The target is ribosomal RNA large subunit methyltransferase A from Pseudomonadota, possibly a single domain of it. The binding site combines the exposed edge of a β-sheet, a largely hydrophobic sheet face and a neighbouring helical region.

Target sequence: MGSNAHLPVQTETLDSVLCMFGFPVVSEFARVLKSGGALLLVEAGPDHLRELREVIYPTLKPERSAEAEVPKGFTYHSSERVSYSLGLNGSKEIADLLAMTPHLYRASAEGRARAATLEMLVVTVDARIVVYTRI

The starting design is an 81-residue minibinder: DDEDDKEKRKKIWKKAKKKLKEKLKNLSGGNFKIIDDDDGLIVLFRPKSEDDELVKFVKRFLKTYYKDFLKKLNKKKKKNQ

Predicted structure:
Amino acid sequence: MGSNAHLPVQTETLDSVLCMFGFPVVSEFARVLKSGGALLLVEAGPDHLRELREVIYPTLKPERSAEAEVPKGFTYHSSERVSYSLGLNGSKEIADLLAMTPHLYRASAEGRARAATLEMLVVTVDARIVVYTRI
Amino acid sequence: DDEDDKEKRKKIWKKAKKKLKEKLKNLSGGNFKIIDDDDGLIVLFRPKSEDDELVKFVKRFLKTYYKDFLKKLNKKKKKNQ
Repeated sequence: MGSNAHLPVQTETLDSVLCMFGFPVVSEFARVLKSGGALLLVEAGPDHLRELREVIYPTLKPERSAEAEVPKGFTYHSSERVSYSLGLNGSKEIADLLAMTPHLYRASAEGRARAATLEMLVVTVDARIVVYTRI
Repeated sequence: DDEDDKEKRKKIWKKAKKKLKEKLKNLSGGNFKIIDDDDGLIVLFRPKSEDDELVKFVKRFLKTYYKDFLKKLNKKKKKNQ
């Protein structure tokens, strides 16, 4: 299992780093990127998969995007939001989506069982793409 | 049961990585590396001529990723019926 705390890349060799829903280790991203390089962070927005989370968890806490400060060693470039509805047909598609998310690990056996009883679910995809430029 | 859940996630994640690699190879000419994280993916792009297409790729990937992934699994299921 690789770890993003110690990327297997030499200092200042990359043009871009894309971190999709992963655990960002900003100091390593700063190390490996060339000056002028791009860091793209894809993070869940507050409504990301809300409908699935409502089925899984007994009490739904808002999923908040932290108010992001610009990571050290970067300047802000841009951000965009991607939001849409996704229809899941059949319990297999719902289970497959759950398995693609951290909610599989965090759900109780009861929450997973509730999700397994569903024959259909419409979920909200709510993602944010934030781009920073390496100084 | 935790081991069963972990193995199911690994299998699904392996398929997701394969699909991401397929979509990325025309973007970067294969000059990238994907690092698994427990909850996501990190893609490292080695030196290549810069373009603005990476953001466009990520938007398109996010807009179609879940549906394309689920459709691909359903297509295989229908074929095996």

The binder's second strand pairs with the target's backbone from Asp15 to Met20. Its second helix lies across the sheet, and both of its helices reach the target's Met100. All structures and binding effects described here come from computation and, however plausible, have not been measured.

## Position 37

With asparagine in place of Asp37, in the loop between the binder's strands, the ranking is about the same. Asparagine keeps the hydrogen bond to the backbone of the target's Phe23 but loses contact with Gly22. That bond apparently needs no negative charge. The starting design remains the current lead.

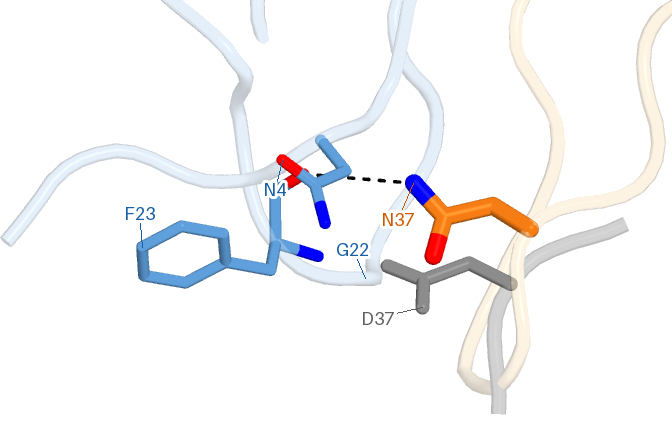
Asparagine in place of Asp37 near the target's Asn4, Gly22 and Phe23, with the old side chain gray, the new one orange and target residues blue. In every panel, a dashed line is a polar contact in that particular model; the discussion ignores those that don't recur across predictions.

## Position 39

Leucine in place of Asp39, in the same loop, is predicted to be tolerated. Aspartate only grazes the target's Phe21 and Tyr105, whereas leucine rests against His103. Elsewhere, the binder's Lys67 loses contact with the target's Leu86. With no net gain, the substitution is dropped.

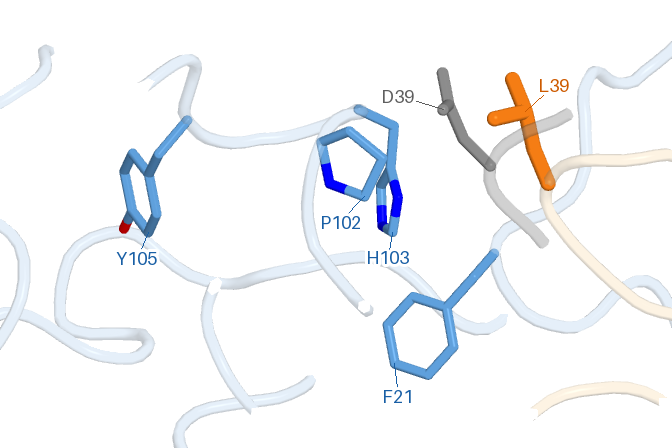
Leucine in place of Asp39, with the target's Phe21, Pro102, His103 and Tyr105.

## Positions 43, 54 and 61

This mutant has asparagine in place of Val43, isoleucine in place of Leu54 and methionine in place of Phe61. It ranks far worse. In the second helix, positions 54 and 61 still touch the target's Leu40 and Met20, respectively. On the pairing strand, Asn43 keeps its backbone bond to the target's Leu18 but no longer packs against it.

A polar amide is a poor partner for leucine, which may explain some of the loss. The binder's first helix also suffers: Arg9 loses its hydrogen bonds to the backbone of the target's Ala99 and Thr101, and Asp5 leaves the target's Leu104.

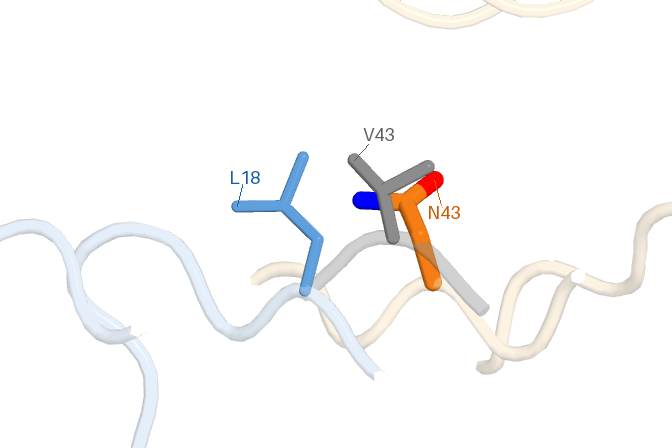
Asparagine in place of Val43, beside the target's Leu18.

## Positions 43, 54 and 67

Leucine in place of Val43, asparagine in place of Leu54 and methionine in place of Lys67 together rank worse. Leu43 preserves the contacts with the target's Leu18, and Met67 still touches the target's Leu86. Asn54, however, trades hydrophobic packing on the target's Leu40 for a hydrogen bond to Ser16, possibly a poor exchange. The binder's Arg9 again loses its bonds to the target's backbone, and now sits near the like-charged target residue Arg112.

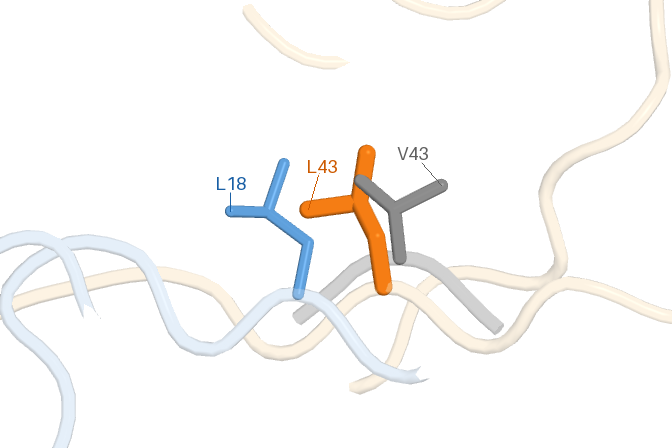
Leucine in place of Val43, beside the target's Leu18.

## Positions 55, 58 and 73

The second helix receives alanine in place of Val55, glutamine in place of Val58 and glutamine in place of Leu73. The mutant ranks far lower. Its binding position cannot be modelled reliably, so its contacts are unknown. In the current lead, Val55 makes only glancing contact, Val58 sits on the target's Leu18 and Ile129, and Leu73 meets the target's Asp96. Putting polar glutamine on the greasy patch under position 58 is a plausible cause, though it is not tested alone.

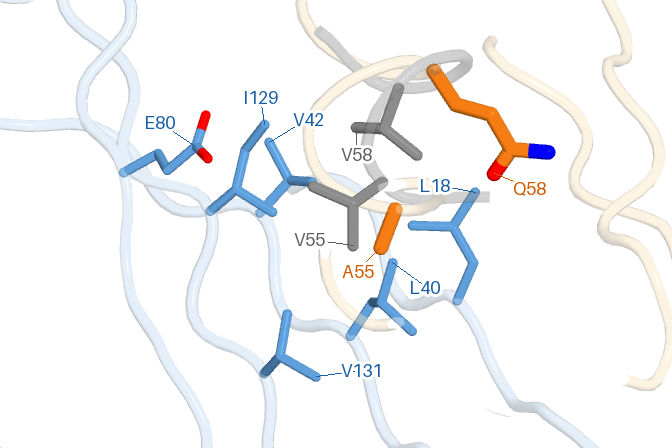
Glutamine in place of Val58 and alanine in place of Val55, laid onto the earlier design's pose with the target's Leu18, Leu40, Val42, Glu80, Ile129 and Val131.

## Position 67

Glutamate in place of Lys67 leaves the ranking essentially unchanged. Lysine leans on the target's Leu86, while the shorter glutamate hardly reaches it. Neither this contact nor the sign of the charge seems important, and lysine stays.

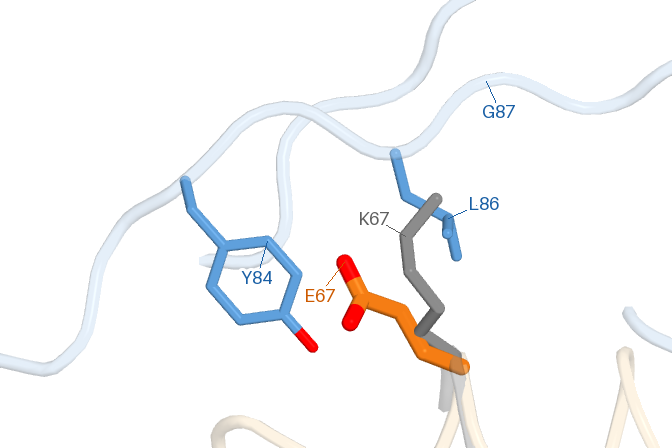
Glutamate in place of Lys67, near the target's Tyr84, Leu86 and Gly87.

## Positions 50, 66 and 67

Combining glutamine in place of Glu50, glutamine in place of Tyr66 and leucine in place of Lys67 is predicted to be damaging. Loop position 50 has no lasting target contact either way, and Leu67 keeps the contact with the target's Leu86. The conspicuous difference is at 66, in the second helix. Tyrosine nestles among the target's Leu86, Leu97, Met100 and Val125, while glutamine retains only Met100. Leaving that hydrophobic pocket underfilled probably contributes, although the binder's Arg9 also loses its bonds to the target's backbone.

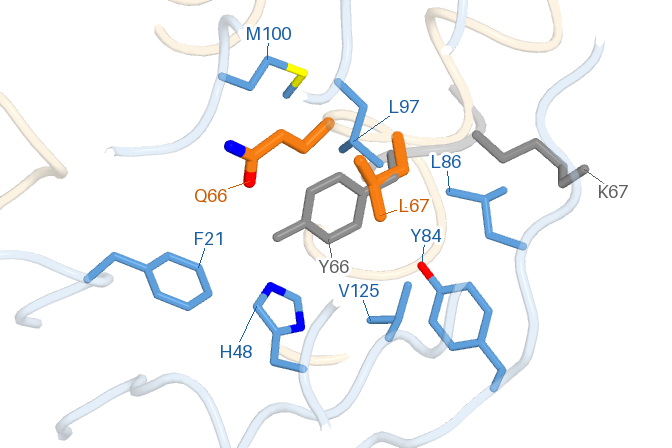
Glutamine in place of Tyr66 and leucine in place of Lys67, with target residues including Leu86, Leu97, Met100 and Val125.

## Position 47

Glutamine in place of Pro47, just after the pairing strand, ranks better and becomes the current lead. Both residues merely brush the target's Asp15, so the contacts do not explain the gain. Removing proline frees the backbone and restores an amide hydrogen, which might suit this loop.

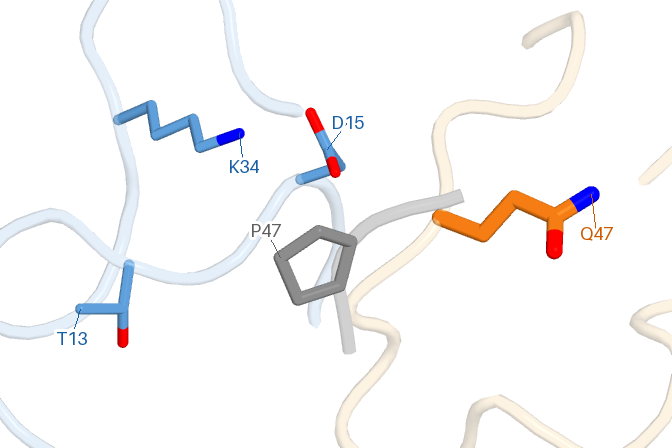
Glutamine in place of Pro47, near the target's Thr13, Asp15 and Lys34.

## Position 66

With phenylalanine in place of Tyr66, the mutant ranks level with the current lead. Without the hydroxyl, a hydrogen bond to the target's His48 disappears. Packing on His48, Met100 and Val125 goes too, but the ring still meets Leu86 and Leu97. This suggests that the ring matters more than the hydroxyl. Tyrosine is retained.

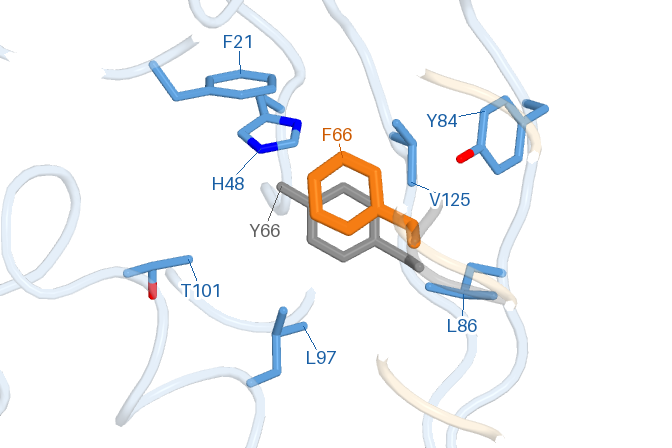
Phenylalanine in place of Tyr66, with target residues including His48, Leu86, Leu97 and Val125.

## Positions 39, 42 and 69

Asparagine in place of Asp39, leucine in place of Ile42 and tryptophan in place of Phe69 are predicted to be tolerated as a set. Position 39 remains marginal. On the pairing strand, Leu42 loses the target's Asn4 but keeps Cys19 and Phe29, while Trp69 covers the target's Met100 as phenylalanine did. The hydrophobic contacts survive, but nothing is carried forward.

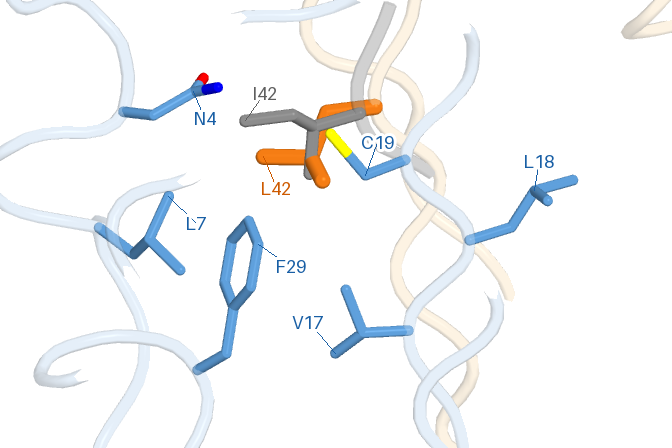
Leucine in place of Ile42, with target residues including Asn4, Cys19 and Phe29.

## Position 47 again

Serine in place of Gln47 makes no real difference to the ranking. It too only skims the target's Asp15. This fits the idea that the earlier gain came from removing proline rather than from glutamine's side chain. Gln47 stays.

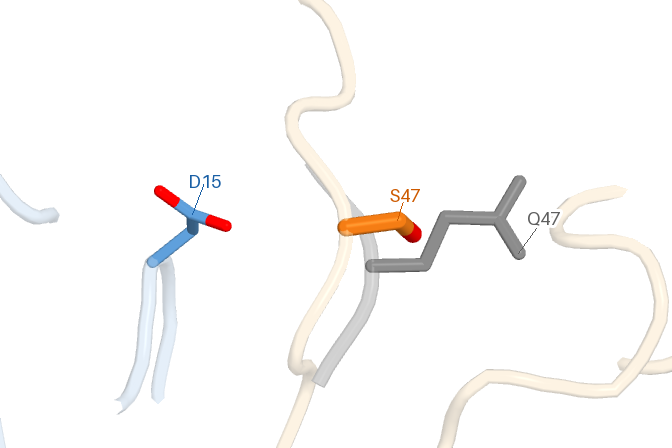
Serine in place of Gln47, beside the target's Asp15.

## Position 39 again

Phenylalanine in place of Asp39 ranks neither higher nor lower. The ring settles against the target's Pro102 and Tyr105, where aspartate had little contact, while the binder's Lys59 stops packing on the target's Glu80. As with leucine, extra packing from this loop brings no predicted benefit, and aspartate remains.

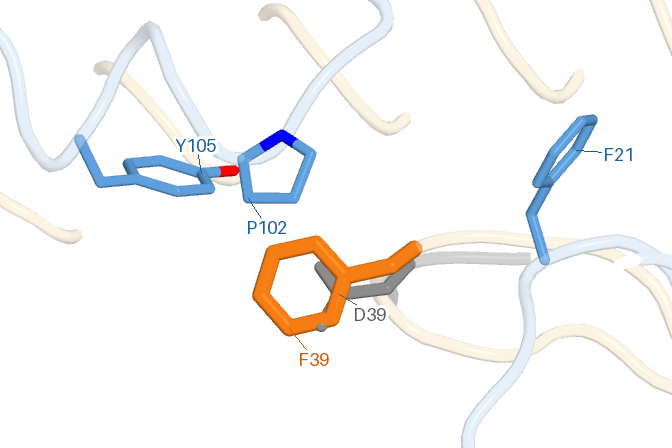
Phenylalanine in place of Asp39, with the target's Phe21, Pro102 and Tyr105.

## Position 49

Tyrosine in place of Ser49, in the loop before the second helix, is predicted to be advantageous and joins the current lead. Neither residue holds a steady contact with the target, and the binder's Lys48 actually loses a backbone hydrogen bond to the target's Asp15. The interface offers no explanation, though an effect on the binder's own fold is possible.

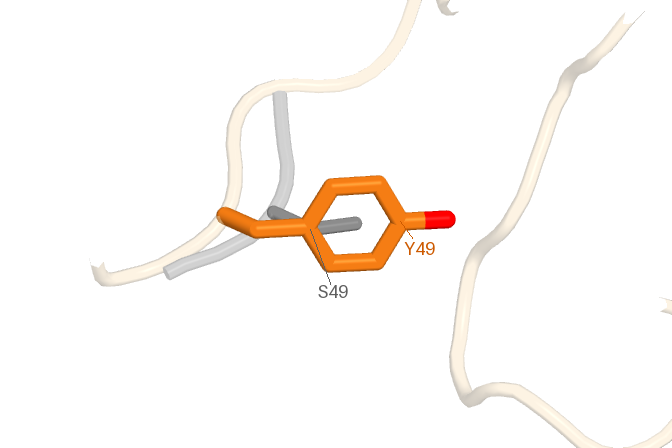
Tyrosine in place of Ser49, with no target residue close enough to be drawn.

## Positions 41, 58 and 65

Isoleucine in place of Leu41, methionine in place of Val58 and phenylalanine in place of Tyr65 rank higher together, and all are carried forward. Ile41 keeps its backbone bond and packing with the target's Met20. Met58 stays on the target's Leu18 but gives up Ile129. Phe65 now bridges the target's Met20 and Met100, where tyrosine reached only Met100. In the binder's first helix, Trp13 gains a hydrogen bond to the backbone of Met100.

A better nonpolar fit around the target's methionines is a reasonable reading, but no single substitution can take the credit.

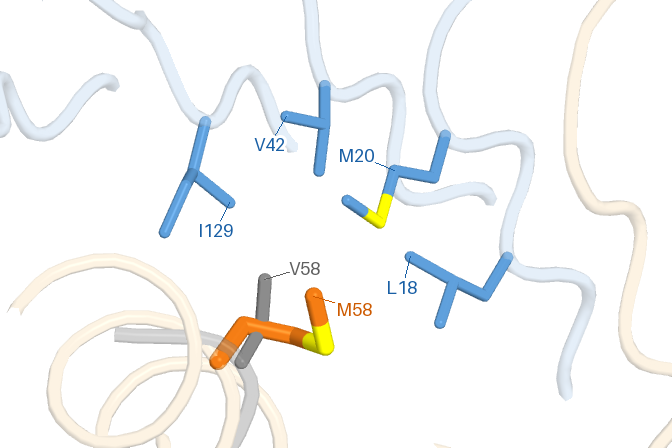
Methionine in place of Val58, with the target's Leu18, Met20, Val42 and Ile129.

## Position 37 again

Asparagine in place of Asp37, now in the updated lead, again ranks about the same. In this model, both residues only graze the target's Asn4, consistent with a peripheral role. Aspartate is kept.

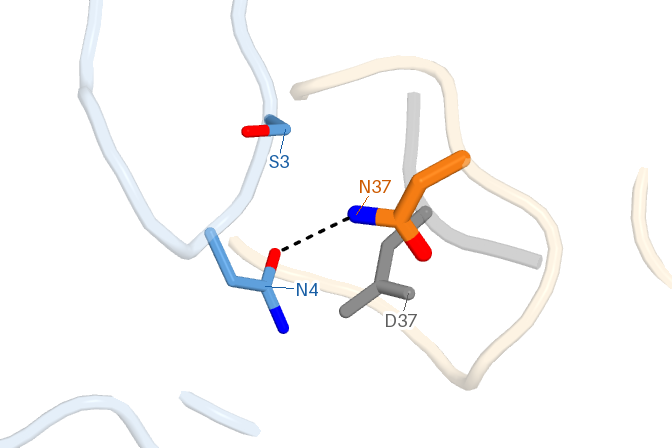
Asparagine in place of Asp37, near the target's Ser3 and Asn4.

## Positions 26, 44 and 45

A mutant with glutamine in place of Asn26, phenylalanine in place of Leu44 and isoleucine in place of Phe45 ranks lower. Position 26, in the first helix, has no steady target contact. On the pairing strand, Phe44 adds the target's Val9 to Leu14 and Val17, and Ile45 adds the target's Leu18 while keeping its backbone bonds. Meanwhile, the binder's Ile35, Lys48 and Lys59 lose packing on the target's Pro8, Asp15 and Glu80, respectively. The local gains may disturb the wider fit, and the substitutions are dropped.

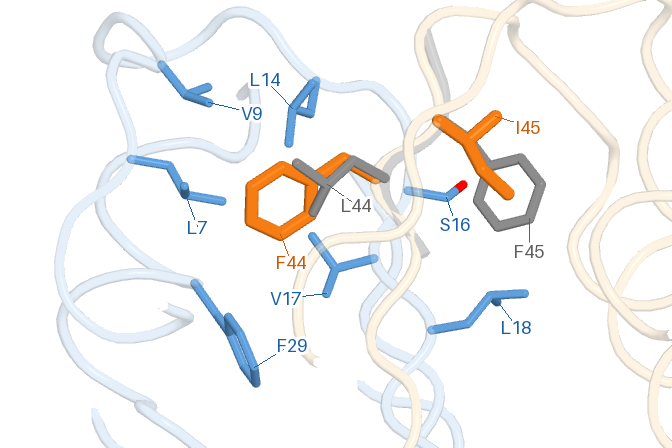
Phenylalanine in place of Leu44 and isoleucine in place of Phe45, with target residues including Val9, Leu14, Ser16, Val17 and Leu18.

## What this target wants

The best design carries Ile41, Gln47, Tyr49, Met58 and Phe65. It ranks far better than the start, and its interface is predicted with confidence.

Final sequence: DDEDDKEKRKKIWKKAKKKLKEKLKNLSGGNFKIIDDDDGIIVLFRQKYEDDELVKFMKRFLKTFYKDFLKKLNKKKKKNQ

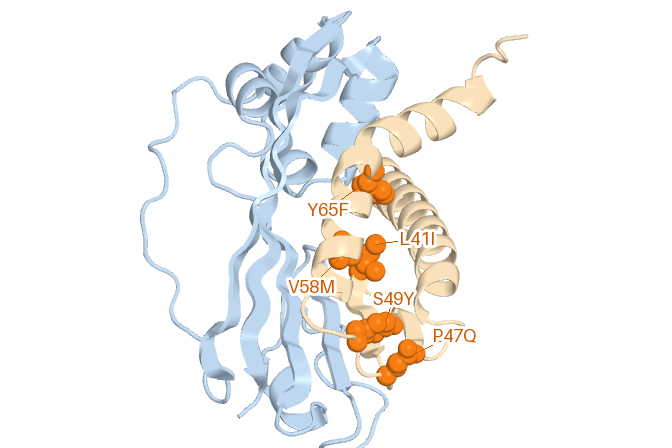
The final complex, with the target pale blue, the binder pale orange and side chains that differ from the start shown as orange spheres.

The predictions favor a binder strand at positions 41 to 45 that pairs with the target's sheet edge and carries hydrophobic side chains. In the second helix, they favor nonpolar residues at 54, 58 and 62 over the sheet face, and aromatic rings at 65, 66 and 69 around the target's Met20, Leu97 and Met100. The binder's Arg9 bonds to the target's backbone at Ala99 and Thr101 also look worth preserving, since several lower-ranking mutants lose them.

In the loop after the pairing strand, the predictions prefer glutamine or serine to proline at 47, and tyrosine to serine at 49. Binder positions 37, 39 and 67 appear permissive. Polar amides at 43, 54, 58 or 66 look best avoided, though each appears only alongside other substitutions. Added contacts alone are no assurance of better predicted binding.